Side-chain swaps in a minibinder against ribosomal-protein-alanine N-acetyltransferase

The target is ribosomal-protein-alanine N-acetyltransferase from an Acidobacteriota bacterium.

Target sequence: MEGRAPSSDKEKPPAVRRLRPGDVLAVSDIALRSPGAALWAPSDYERAASGECDGWVAEKNRRVVGFVIARRLADEMEILNLGVEPAARRRGTATRLLEAALKFGLRRGAKKAFLEVRASNTGAIAFYQRMSFGLEGRRPGYYTDPTEDALVLSRQLVSDSF

Starting minibinder sequence: SEYEEIMKVFEALEKRLQKLVAETGGKNKRLNIMLYAVQLMKKFFEEKEGKFTEEDREEFRDFLRQAERHIKKVEEELEKQ

All structures and effects described here are computed, and none has been measured in an experiment.

Trial 1, Ala67→Gln in binder helix 3, is predicted to weaken binding greatly relative to the starting design, which is the first baseline. Ala67 only grazes target Leu25. The variant cannot be placed reliably on the target, so its contacts are unknown, but the longer, polar glutamine may not fit the space that alanine occupies.

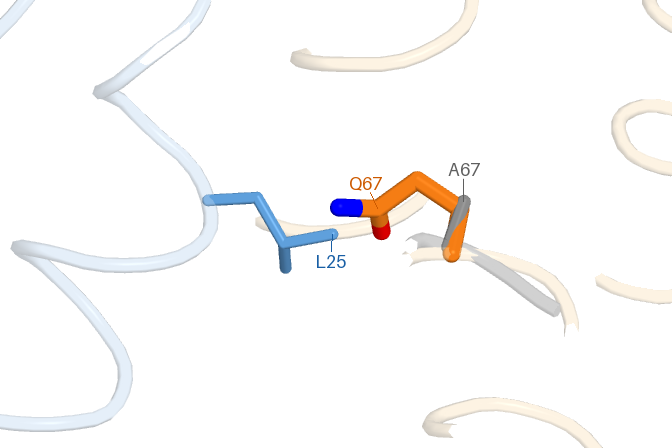
Ala67→Gln is overlaid on the earlier design's pose beside target Leu25, with the old side chain gray, the new one orange and the target blue. The close-ups each come from a single predicted structure, whose polar contacts are dashed; the text counts only contacts that most of the models share.

Trial 2, Arg30→Phe/Tyr36→Thr in helix 2, ranks far worse than the baseline. Arg30 forms a salt bridge with target Asp29, whereas phenylalanine merely rests against Asp29 and Leu32. Threonine keeps tyrosine's contact with target Pro42 but loses Ser43 and the hydrogen bond to Glu46. Both swaps remove a polar interaction, and their shares of the loss cannot be separated here.

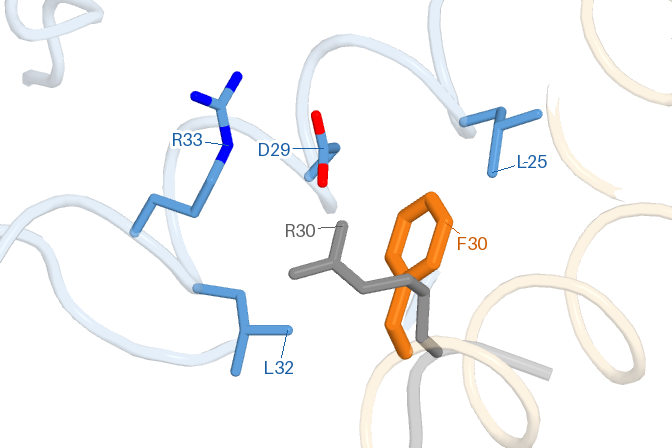
Arg30→Phe is shown with target Leu25, Asp29, Leu32 and Arg33.

In trial 3, Glu59→Ala in helix 3 gives a predicted loss. The glutamate lightly brushes target Arg20 and Gly22, and alanine makes no lasting contact. A loose attraction between the acid and Arg20 could account for the difference, although no salt bridge is modelled.

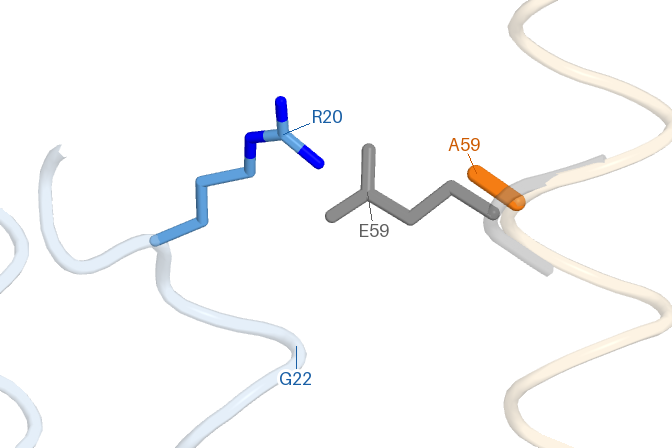
Glu59→Ala is shown with target Arg20 and Gly22.

Trial 4, Arg30→Tyr, makes the design much less likely to bind, by the model. Tyrosine lies against target Leu32 and gives up the salt bridge to Asp29. The swap also removes a positive charge from beside target Arg33, so the bridge appears to be worth more than any relief from that repulsion.

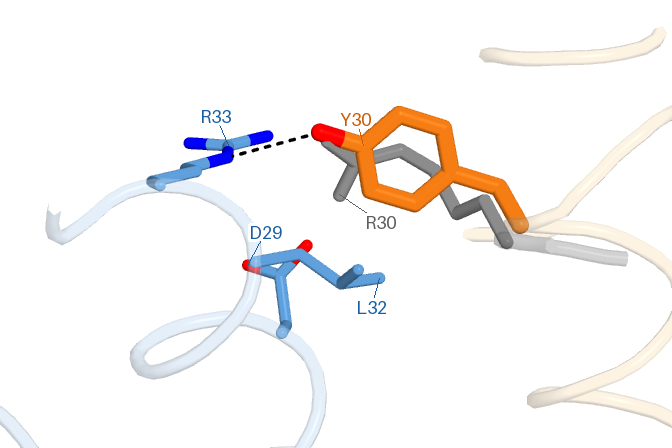
Arg30→Tyr appears beside target Asp29, Leu32 and Arg33.

Trial 5, Tyr36→Glu, is predicted to strengthen binding and becomes the baseline. Glutamate still touches target Pro42 but loses Ser43 and the hydrogen bond to Glu46, so its own contacts do not explain the gain. Elsewhere, binder Arg30, Ala37 and Phe44 now reach target Leu32, Pro42 and Glu46, respectively, while binder Leu40 leaves target Val24. Removing the ring may let helix 2 settle more favorably.

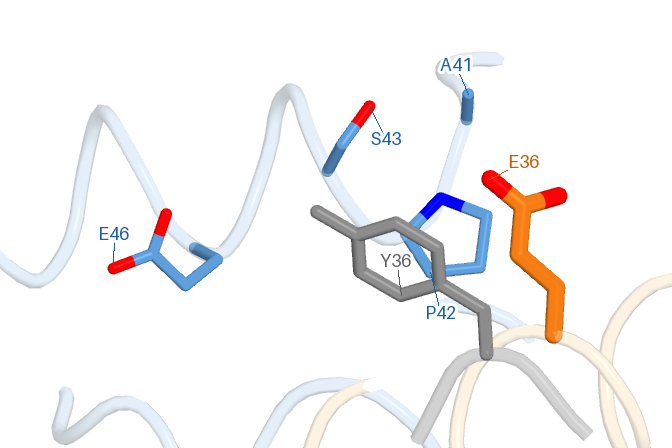
Tyr36→Glu is shown with target Ala41, Pro42, Ser43 and Glu46.

In trial 6, Glu36→Phe produces a large predicted loss. The ring touches target Glu46 as well as Pro42, but the binder shifts. Its Ile33 and Ala37 come away from target Pro42, and its Phe44 from target Glu46. Bulk at position 36 seems to add local contact at the expense of the rest of the helix.

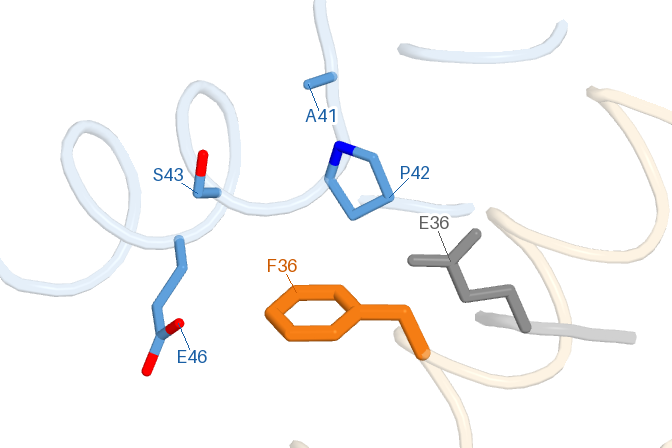
Glu36→Phe appears among target Ala41, Pro42, Ser43 and Glu46.

Trial 7, His70→Asn in helix 3, leaves predicted binding essentially unchanged, and the baseline keeps histidine. His70 lies against target Leu25, Ala26 and Asp29 and hydrogen-bonds to Asp29. Asparagine retains only Leu25, while binder Gln66 picks up target Ala26. Either that contact compensates or the histidine's additional interactions contribute little.

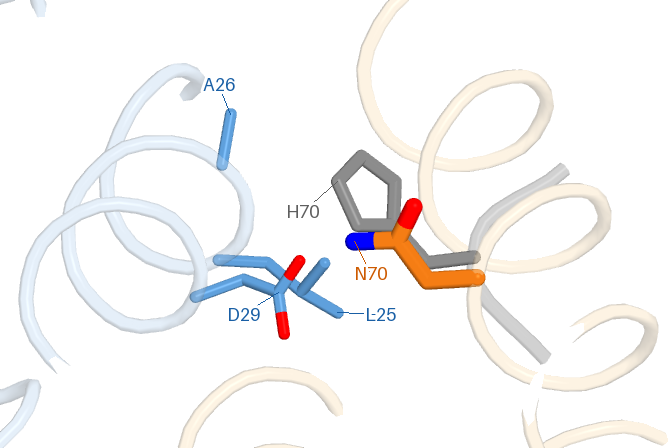
His70→Asn is shown with target Leu25, Ala26 and Asp29.

Trial 8, Glu36→Trp, is predicted to diminish binding. Tryptophan extends beyond target Pro42 to Tyr45 and Glu46, and binder Leu40 regains target Val24. As with phenylalanine, however, binder Ile33 and Ala37 lose target Pro42, and binder Phe44 loses target Glu46. Tyrosine, phenylalanine and tryptophan all rank below glutamate here, which suggests that an aromatic ring hinders the seating of helix 2.

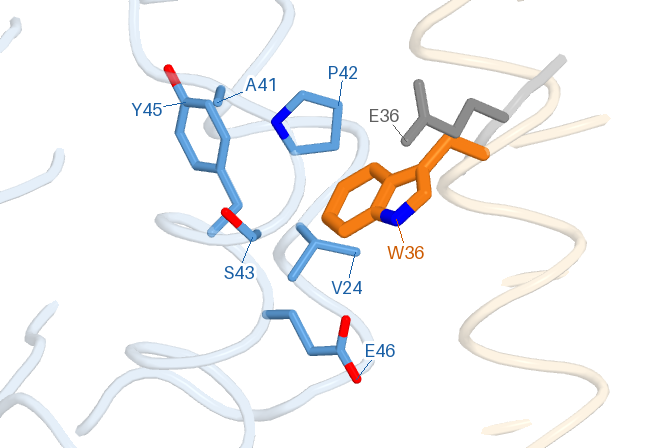
Glu36→Trp is drawn with target Val24, Ala41, Pro42, Ser43, Tyr45 and Glu46.

In trial 9, Phe44→Leu in helix 2 ranks better and joins Glu36 in the baseline. Both side chains lie against target Glu46, so the contacts offer no clear reason. The smaller, more flexible leucine may fit more easily while keeping the position hydrophobic.

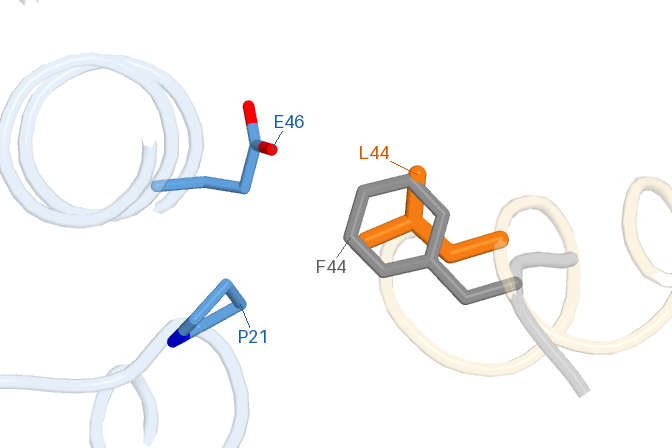
Phe44→Leu is shown with target Pro21 and Glu46.

Trial 10, Gln66→Ile in helix 3, is predicted to weaken binding sharply. Glutamine skims target Gly22, Asp23, Ala26 and Val64, whereas isoleucine holds no steady contact, although binder Arg69 now meets target Arg63. Such light contacts hardly explain so large a loss. Possibly this partly polar patch needs the reach and amide group that a branched, nonpolar side chain lacks.

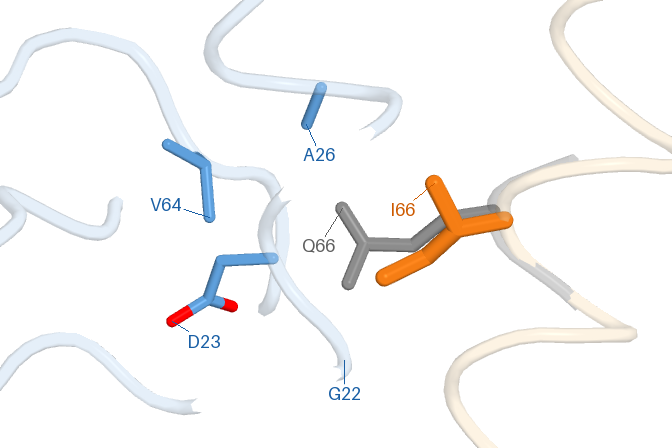
Gln66→Ile appears beside target Gly22, Asp23, Ala26 and Val64.

Trial 11, Lys15→Arg/Glu58→Val in helices 1 and 3, yields a predicted gain, and both swaps enter the baseline. Neither position makes steady contact with the target before or after. The only new feature noted elsewhere is that binder Arg69 approaches the similarly charged target Arg62. The contacts therefore do not explain the gain, and neither swap can be credited alone.

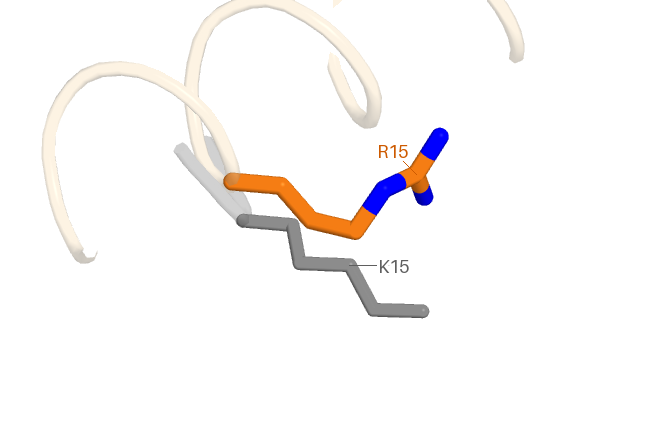
Lys15→Arg is shown with no target residue near enough to draw.

With Arg30→Glu/Asp62→Glu in trial 12, the design is far less likely to bind, by the model. Position 30 now touches target Leu32 but presents a negative charge to Asp29, its former salt-bridge partner. In helix 3, Asp62 bridges to target Arg20 despite nearby Asp23, whereas the longer glutamate pairs with target Arg62. Binder Ile33 loses target Ser28 and Pro42, and binder Leu40 loses target Ser43, while binder Met41 gains target Gly22 and Val24. The charge reversal is a plausible cause given trial 4, but it is not isolated.

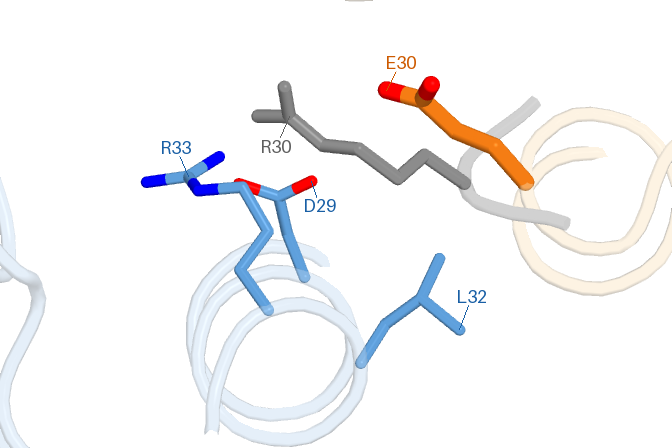
Arg30→Glu is shown with target Asp29, Leu32 and Arg33.

Trial 13, Leu40→Gln/Asp62→Asn, ranks far below the baseline. Leu40 in helix 2 spans target Pro42, Ser43 and Glu46, of which glutamine keeps only Ser43. Neutral Asn62 cannot form the salt bridge and only grazes target Arg20 and Gly22. Binder Ile71 and Lys73 also leave target Leu25 and Arg63, respectively. Reduced nonpolar packing, the missing charge pair or both could be responsible.

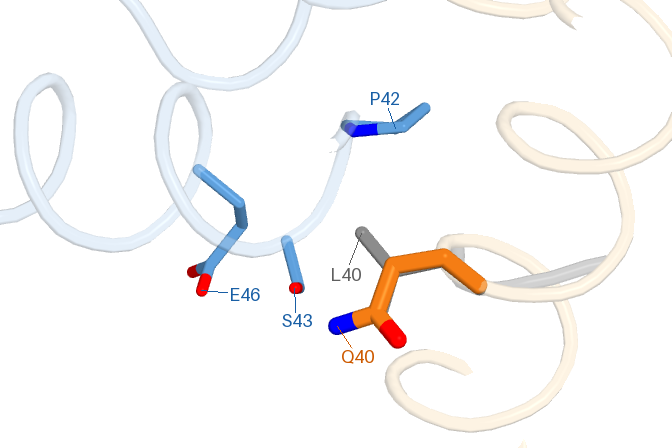
Leu40→Gln is drawn with target Pro42, Ser43 and Glu46.

Trial 14 applies Gln66→Ile to the current baseline and again gives a large predicted loss. In this background, glutamine hydrogen-bonds to target Asp23 and the backbone of Gly22. The isoleucine side chain can form neither bond and makes no lasting contact. Binder Met41 gains target Gly22 and Val24, but binder Arg30 loses target Arg33, and binder Ile33 loses target Ser28 and Pro42. The agreement between backgrounds supports a preference for a polar residue here.

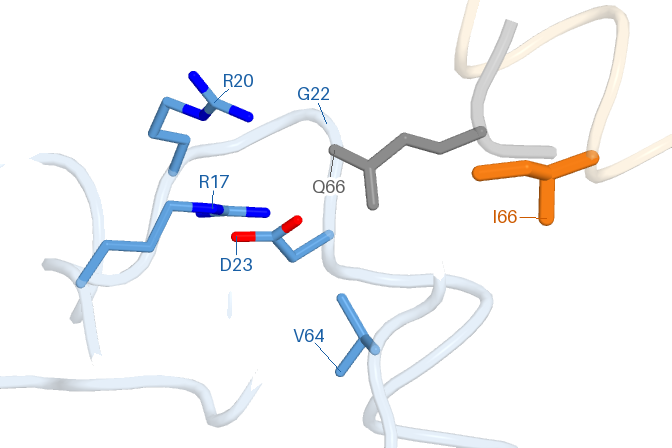
Gln66→Ile is shown with target Arg17, Arg20, Gly22, Asp23 and Val64.

In trial 15, Glu59→Leu/Ala67→Val is predicted to diminish binding greatly. Glu59 rests on target Pro21 in this baseline, whereas leucine only brushes Gly22. Valine meets target Leu25 more fully than alanine does, yet binder Arg30 and Ile33 lose the same contacts as in trial 14. Earlier single swaps at both positions also rank worse, so either the lost acid or the added bulk may contribute.

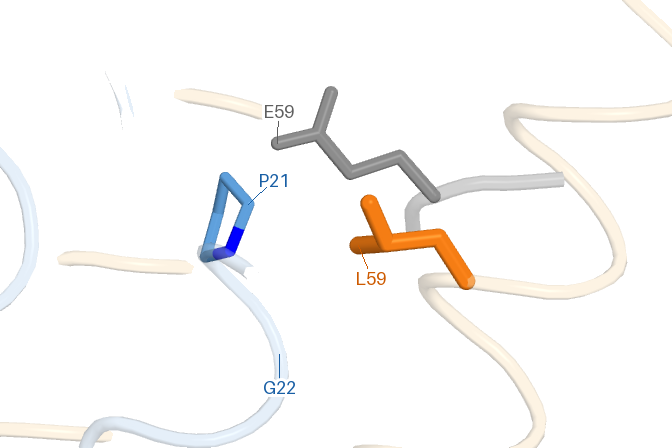
Glu59→Leu appears beside target Pro21 and Gly22.

The best design overall is the baseline from trial 11, carrying Lys15→Arg/Tyr36→Glu/Phe44→Leu/Glu58→Val. It ranks far better than the starting design, and its interface is predicted with confidence.

Final minibinder sequence: SEYEEIMKVFEALERRLQKLVAETGGKNKRLNIMLEAVQLMKKLFEEKEGKFTEEDRVEFRDFLRQAERHIKKVEEELEKQ

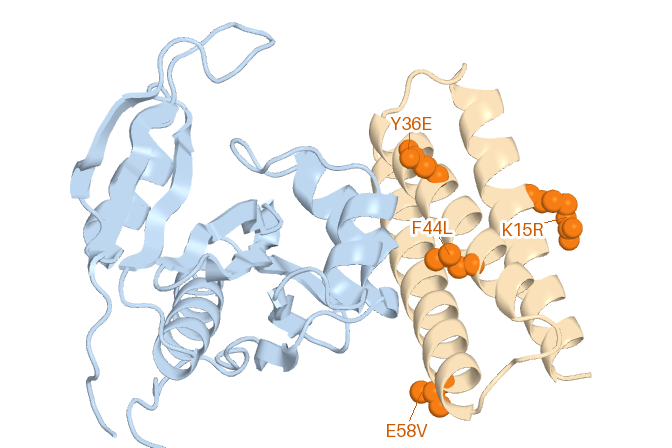
The whole final complex is shown with the target pale blue, the binder pale orange and the side chains that differ from the start as orange spheres.

The predictions favor a binder whose helices 2 and 3 cover target Leu25 and Pro42 with nonpolar side chains. Binder Met34, Ala37, Phe63 and Ile71 meet the former, and Ile33, Ala37 and Leu40 meet the latter, although none of these positions is varied alone. Around them, the model favors matched polar groups: binder Arg30 opposite target Asp29, binder Gln66 hydrogen-bonding to target Gly22 and Asp23, and binder Glu59 near target Arg20 and Pro21. Binder Asp62 pairs with target Arg20, though its importance is tested only in combined swaps.

On the binder, glutamate is preferred to aromatic rings at position 36, leucine to phenylalanine at 44, and apparently a small residue at 67, while position 70 accepts histidine or asparagine. Arg15 and Val58 are favored as a pair, for reasons the contacts do not reveal. The changes to avoid, by these predictions, are removing the positive charge at 30, replacing the amide at 66 with a branched hydrocarbon, and adding bulk that gains a local contact while drawing helix 2 away from target Pro42.